Editing a minibinder against a Tubby C-terminal domain protein

The target is a Tubby C-terminal domain-containing protein from the PVC group, or possibly one domain of it: MSDTNETTTQATYSNQGQIAFYHANSKGSGAALRFEFKPPTGRRNGCFFMEMAQQKTPAIGAAKNRTAATFDWEHKATVKLSFMDVCETLAVLQQKQPSLGSNGKGLYHVNGEMDTLIGLRTNTEREGFTVGISRKDKQGNQIFKGHFLLSPTEAIGLEAIFSAALFYMAFGQSVAEAA

The starting design is a 67-residue minibinder: MLREFRSEDDLLDYLEENGSDSAREAVARIRAQRGGFDLAEAMRFYRSPSARDPEDLVDFLEHLMRQ

Backbone model:
Amino acid sequence: MSDTNETTTQATYSNQGQIAFYHANSKGSGAALRFEFKPPTGRRNGCFFMEMAQQKTPAIGAAKNRTAATFDWEHKATVKLSFMDVCETLAVLQQKQPSLGSNGKGLYHVNGEMDTLIGLRTNTEREGFTVGISRKDKQGNQIFKGHFLLSPTEAIGLEAIFSAALFYMAFGQSVAEAA
Amino acid sequence: MLREFRSEDDLLDYLEENGSDSAREAVARIRAQRGGFDLAEAMRFYRSPSARDPEDLVDFLEHLMRQ
């Protein structure tokens, strides 16, 4: 089976509430997409941290003896997704609408320092969803730009996790306190 | 507005002074952990739109410390 031209690591997850998808290619233009659930704590509402890292190195080596690709987590983009951000994401994953945002242009997270655009849309050429993070400073200089093609199979996993997490994001404080 | 932090302790002091009881409890746990956190990474998050208040930064620090 040829693993050098496919994303063979479909999902990794941990008991710390993290799921990650890794897509590497021989040109070094792939990305990793990672989500971590943060349950509510005291008066702090639950959320997800969404992180994207661009591929750093390709898989290297002879055909049967290869070193795995690496990803540039040092320069990752991290975005906090609120309850409503997760709901809007689910609407796209469940195909209730074709893309994120009220006009389909993504979720804009802005402040006085930078603009972050979070994109998620149904991919028209291949099955699945295109995920994007674009970040610019106030002068328009690009700080980060990354894309990730979430496969239909990966999307099933993410949809299920996000759906389950909505309850815990809103009401999980009562459950967490029992522990 | 946005503040410059000179050290991990400076940032944690800010969170203790301006955060909730939950934030103060989290800061105590963070101070107790080995190794600290990458201040530059915390500052990048603090300057991002995701850090709207001290509680968001506390959530992020807990996220960093779990990795």
């Amino acid at each position: 089976m040829s693993d050098t031209n496919e994303t063979t690591t479909q999902a990794t997850y941990s008991n710390q509430g993290q799921i990650a998808f890794y897509h590497a290619n021989s040109k070094g233009s792939g990305a990793a997409l990672r989500f971590e659930f943060k349950p509510p704590t005291g008066r702090r509402n639950g959320c997800f941290f969404m992180e994207m890292a661009q591929q750093k190195t390709p898989a290297i080596g002879a055909a049967k003896n290869r070193t795995a690709a690496t990803f540039d987590w040092e320069h990752k983009a991290t975005v906090k997704l609120s309850f409503m951000d997760v709901c809007e994401t689910l609407a796209v994953l469940q195909q209730k609408q074709p893309s994120l945002g009220s006009n389909g242009k993504g979720l804009y997270h802005v402040n006085g320092e930078m603009d972050t655009l979070i994109g998620l849309r149904t991919n028209t050429e291949r099955e699945g969803f295109t995920v994007g993070i674009s970040r610019k400073d106030k002068q328009g200089n690009q700080i980060f730009k990354g894309h990730f093609l979430l496969s239909p199979t990966e999307a099933i996993g993410l949809e299920a996790i996000f759906s389950a997490a909505l309850f815990y994001m809103a009401f999980g404080q009562s459950v967490a306190e029992a522990a | 507005m946005l503040r410059e932090f000179r050290s991990e302790d400076d940032l944690l002091d800010y969170l203790e002074e301006n955060g909730s009881d939950s934030a103060r409890e989290a800061v105590a746990r963070i101070r107790a952990q080995r190794g600290g956190f990458d201040l530059a990474e915390a500052m990048r998050f603090y300057r991002s739109p995701s850090a709207r208040d001290p509680e968001d930064l506390v959530d992020f620090l807990e996220h960093l410390m779990r990795q």

The site spans several target strands and their neighboring loops. Target F49 and T78 offer an uncharged surface, while K38, R43, R44, K76 and K80 supply positive charge, and the stretch from H109 to M114 forms another part of the site. The binder meets all this mainly with its third and fourth helices and the loop between them.

Every structure and every change in binding described here is a computer prediction, not a measurement. Each candidate is made from the current lead, the best design so far, and compared with it.

What does E41D + R66K do to the starting design? Binder E41, in the third helix, forms a salt bridge with target K76. Binder R66, in the fourth, pairs with target E36 and lies against Q16, hydrogen bonding to its backbone. Predicted affinity rises, and this candidate becomes the current lead. Both shorter side chains keep their polar contacts, though K66 no longer rests against Q16. The contacts offer no clear reason for the gain, and this comparison alone cannot credit either edit.

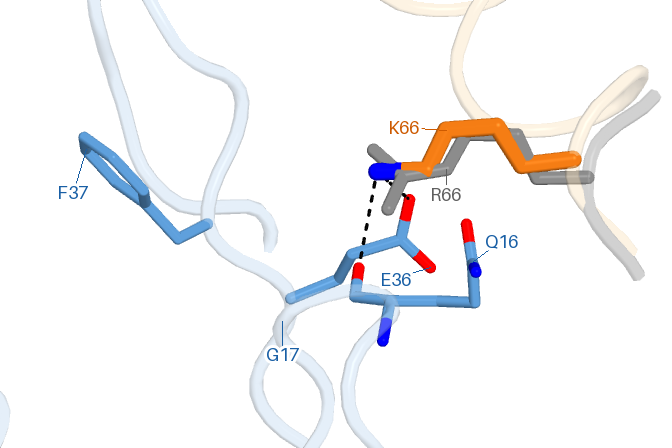
R66K near target Q16 and E36, with the old side chain in gray, the new one in orange and target residues in blue. Dashes in these pictures mark polar contacts in a single prediction; the text goes by what most predictions agree on, which may be fewer bonds.

How does S50E + K66Y fare? Binder S50, in the loop, touches target K80 and hydrogen bonds to its backbone, while K66 engages target Q16 and E36. Predicted affinity is about level, so the current lead stays. E50 keeps the backbone bond, reaches target V79 and H109, and forms a salt bridge with R135. Y66 leans on E36 but gives up the lysine's polar contacts. Gains at one position may offset losses at the other.

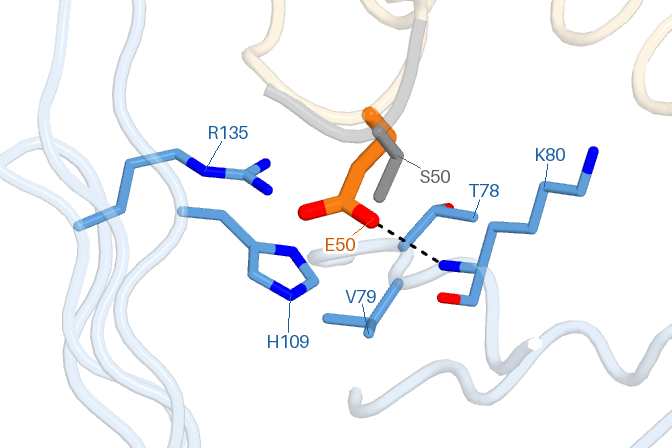
S50E among target V79, K80, H109 and R135.

What about A26D + P49Y? Binder A26, in the second helix, grazes target R44, and P49, in the loop, nestles against target H109, V110, N111 and M114. The result is a large predicted loss, and the binder can no longer be placed reliably. Tyrosine may be too bulky for the loop, or aspartate may unsettle the helix, but their effects cannot be separated here.

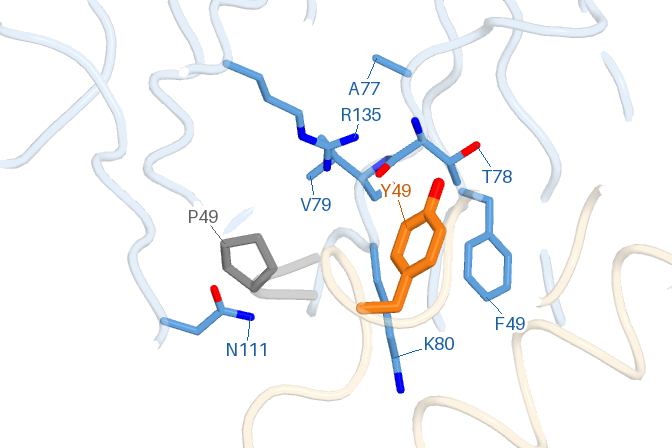
P49Y overlaid on the earlier pose, near target T78, K80, N111 and R135.

Does D41E make a difference? Binder D41 pairs with target K76, and the edit restores the original glutamate. The two designs are roughly tied by the score, and D41 stays. E41 makes the same salt bridge while also approaching the negative charge of target E51. Either acid seems to serve in this setting, which points to R66K as the source of the earlier gain.

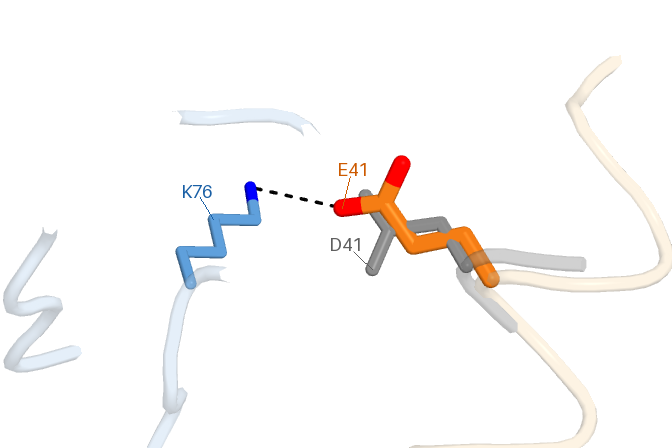
D41E beside target K76.

What happens with S22R? Binder S22, in the second helix, hydrogen bonds to target R44 and the backbone of T41. Predicted affinity falls sharply, and no dependable bound arrangement emerges. A long, positive side chain probably suits neither the space nor the charge of a target loop carrying R43 and R44.

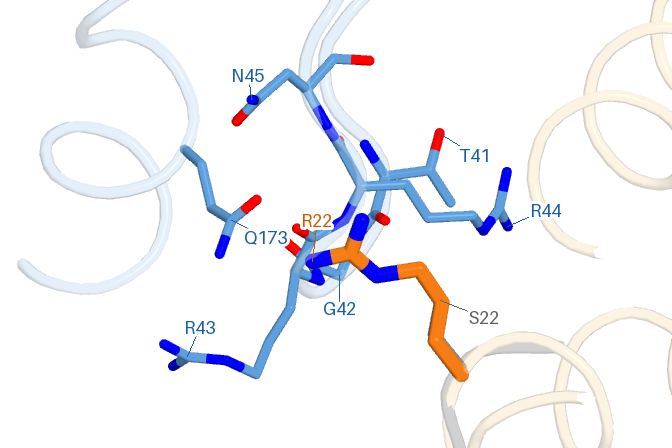
S22R overlaid on the earlier pose, beside target T41, G42, R43 and R44.

How does S22N compare? It replaces the same serine, with its bonds to target T41 and R44, by a neutral amide. This edit is expected to reduce affinity greatly. N22 only brushes target T41, G42 and R44, making neither hydrogen bond, and binder D56 loses its close fit against target K80. Since a neutral replacement also fares poorly, serine's small size and hydroxyl geometry probably matter beyond any charge effect.

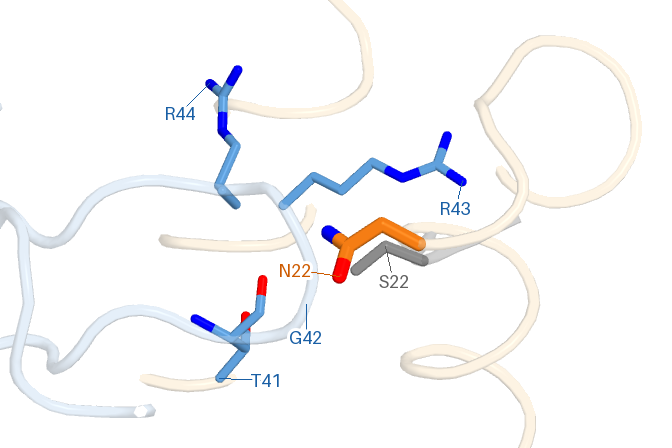
S22N beside target T41, G42, R43 and R44.

What follows from D59R? Binder D59, in the fourth helix, forms salt bridges with target K38, R44 and K80 and touches F49. The candidate is far inferior by the score, with no trustworthy model of the complex. The likely cause is that a positive charge now faces the cluster of positive charges that the aspartate balanced.

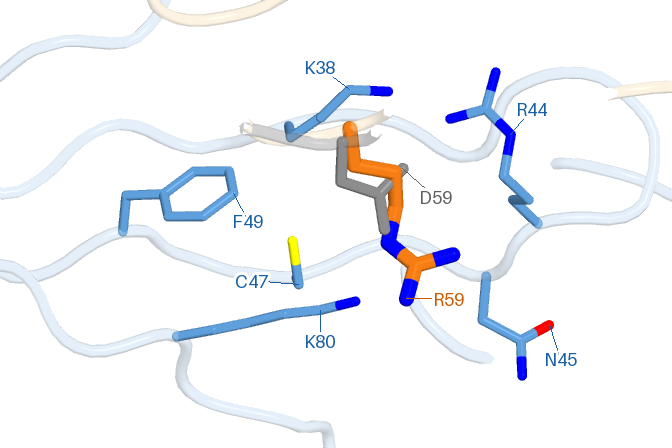
D59R overlaid on the earlier pose, among target K38, R44, F49 and K80.

What does K66R do alone? Binder K66 bonds to the backbone of target Q16 and pairs with E36. Predicted affinity falls, so lysine stays. R66 keeps the Q16 bond and touches target P39, but lacks the E36 salt bridge, and contacts also shift around the binder's second helix. This supports lysine as the useful half of the first pair of edits. Arginine did reach E36 in the starting design, however, so the missing bridge is at best a partial explanation.

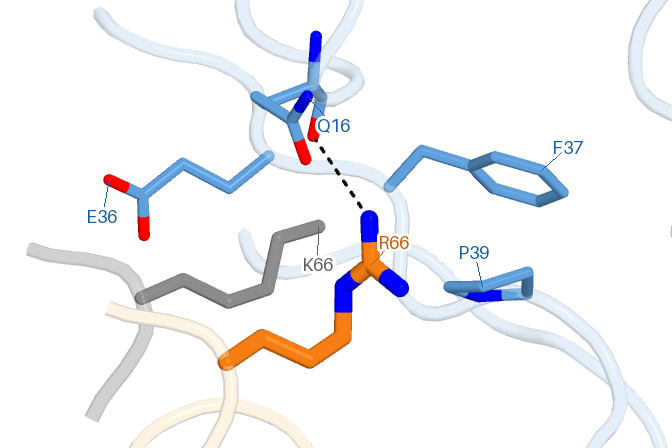
K66R near target Q16, E36 and P39.

Where does F45H + K66Y lead? Binder F45, in the third helix, sits against target F49, T78 and K80, while K66 holds target Q16 and E36. There is a steep predicted loss, and the binder's position becomes uncertain. K66Y was tolerated alongside S50E, so suspicion falls on the more polar histidine replacing a hydrophobic ring, although this pair does not isolate it.

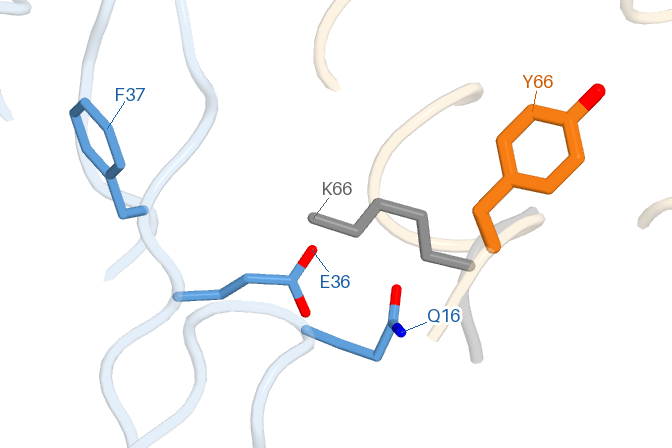
K66Y overlaid on the earlier pose, near target Q16, E36 and F37.

What is the effect of D59Q + E62Y? Both binder acids, a helical turn apart, pair with target K38 and R44, and D59 also reaches K80. Predicted affinity falls a long way, leaving no reliable contacts to inspect. Removing both negative charges plausibly leaves the target's basic cluster short of partners, though each edit's share is unknown.

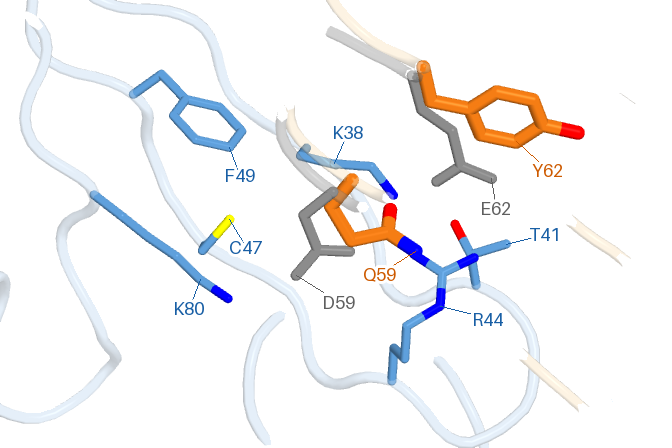
D59Q + E62Y overlaid on the earlier pose, near target K38, T41, R44 and K80.

How does the design respond to F45V? The binder ring that meets target F49, T78 and K80 becomes a smaller side chain that is still hydrophobic. The predicted loss is large, and the complex cannot be modelled with confidence. Valine probably cannot cover the surface that phenylalanine does, and its branched shape is less comfortable in a helix. Hydrophobicity alone appears insufficient.

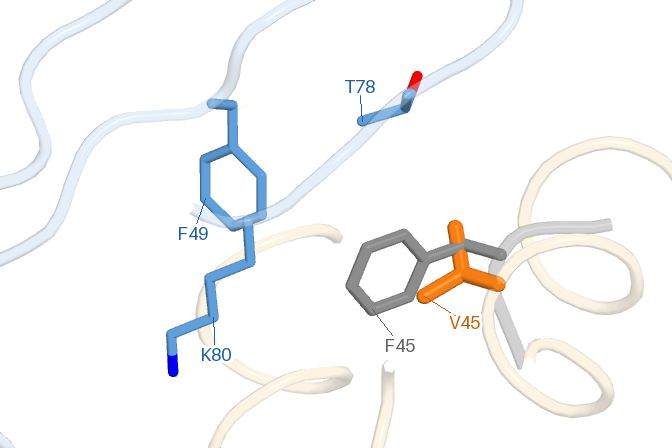
F45V overlaid on the earlier pose, facing target F49, T78 and K80.

And what of D59T? A neutral residue of similar size replaces the binder aspartate that pairs with target K38, R44 and K80. The edit is expected to reduce affinity severely, and it yields no convincing placement. With arginine and threonine each faring badly alone, and glutamine doing so in a pair, the simplest reading is that this position needs its negative charge.

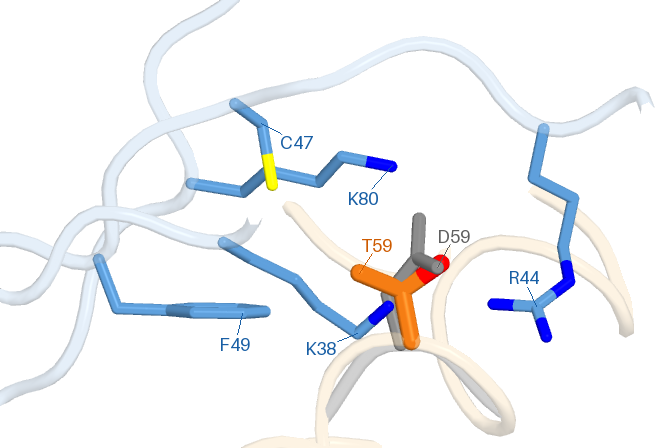
D59T overlaid on the earlier pose, among target K38, R44, F49 and K80.

What comes of P49G? It removes the binder's proline ring from against target H109, V110, N111 and M114. Predicted affinity rises, and the candidate becomes the current lead. G49 itself only skims the target, but contacts change elsewhere. Binder S22 and R29 settle against target R43 and T41 respectively, and binder E25 forms a salt bridge with R43. Meanwhile S22 loses its bond to T41, and binder D41 loses target K76. A more flexible loop may let the helices seat better, although similar second-helix contacts appeared with K66R, so those alone do not explain the gain.

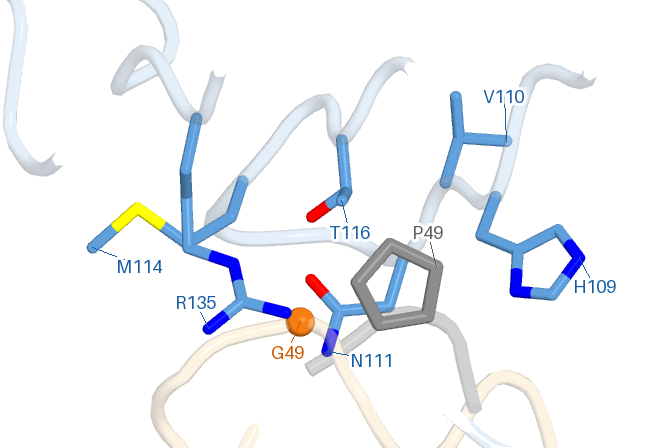
P49G near target H109, V110, N111 and M114.

What does D41E do with G49 in place? In the current lead, binder D41 has no consistent contact with the target. This time there is a predicted gain, and the edit is kept. E41 restores the salt bridge to target K76, despite lying near target E51, and binder E62 now rests against target K38. Glutamate's extra length probably matters now that aspartate falls short, whereas earlier both could reach. An edit that is neutral in one design can be worth retrying after the interface shifts.

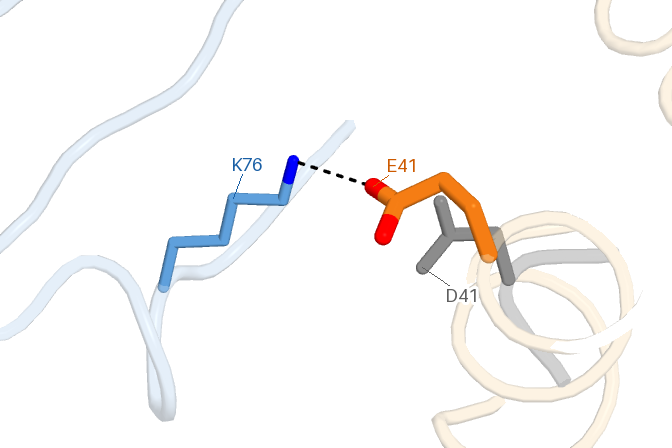
D41E with target K76 alongside.

How does E62K play out? Binder E62 lies against target K38 and T41 and forms salt bridges with K38 and R44. The candidate is far inferior by the score, and its bound position is unresolved, so the current lead stays. Reversing the charge probably turns attraction to those basic residues into repulsion.

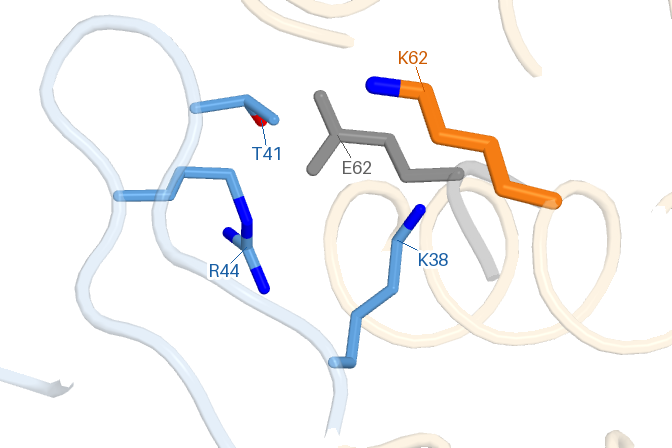
E62K overlaid on the earlier pose, near target K38, T41 and R44.

The best design overall carries P49G + R66K, with position 41 back at its original glutamate, and its predicted affinity is far above that of the start.

Its sequence is: MLREFRSEDDLLDYLEENGSDSAREAVARIRAQRGGFDLAEAMRFYRSGSARDPEDLVDFLEHLMKQ

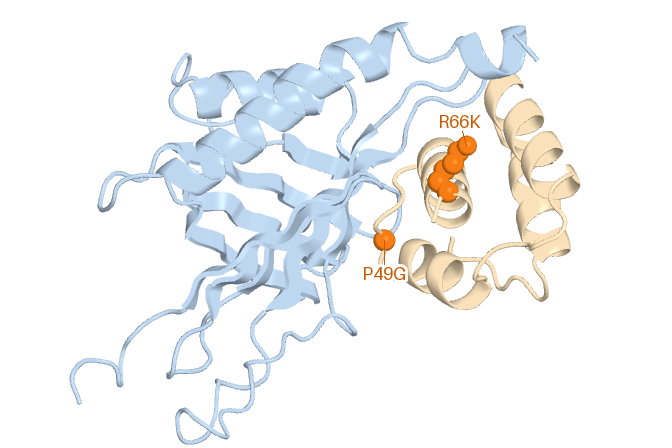
The whole final complex, with the target in pale blue, the binder in pale orange and the changes from the start, P49G + R66K, as orange spheres.

The predictions favor a binder that presents acids to the target's K38, R44 and K80. Binder D59 and E62 are central, and E55 and D56 add salt bridges that no edit tested. The predictions also favor a large hydrophobic ring at binder position 45, against target F49 and T78, and a small hydrogen-bonding serine at position 22, beside target R44.

Around that core, the modelled preferences in the binder are glycine over proline at 49, lysine over arginine at 66, and an acid at 41 long enough to reach target K76. The changes to avoid are positive charges facing the target's basic cluster, loss of the charge at 59, larger side chains at 22 and a smaller one at 45.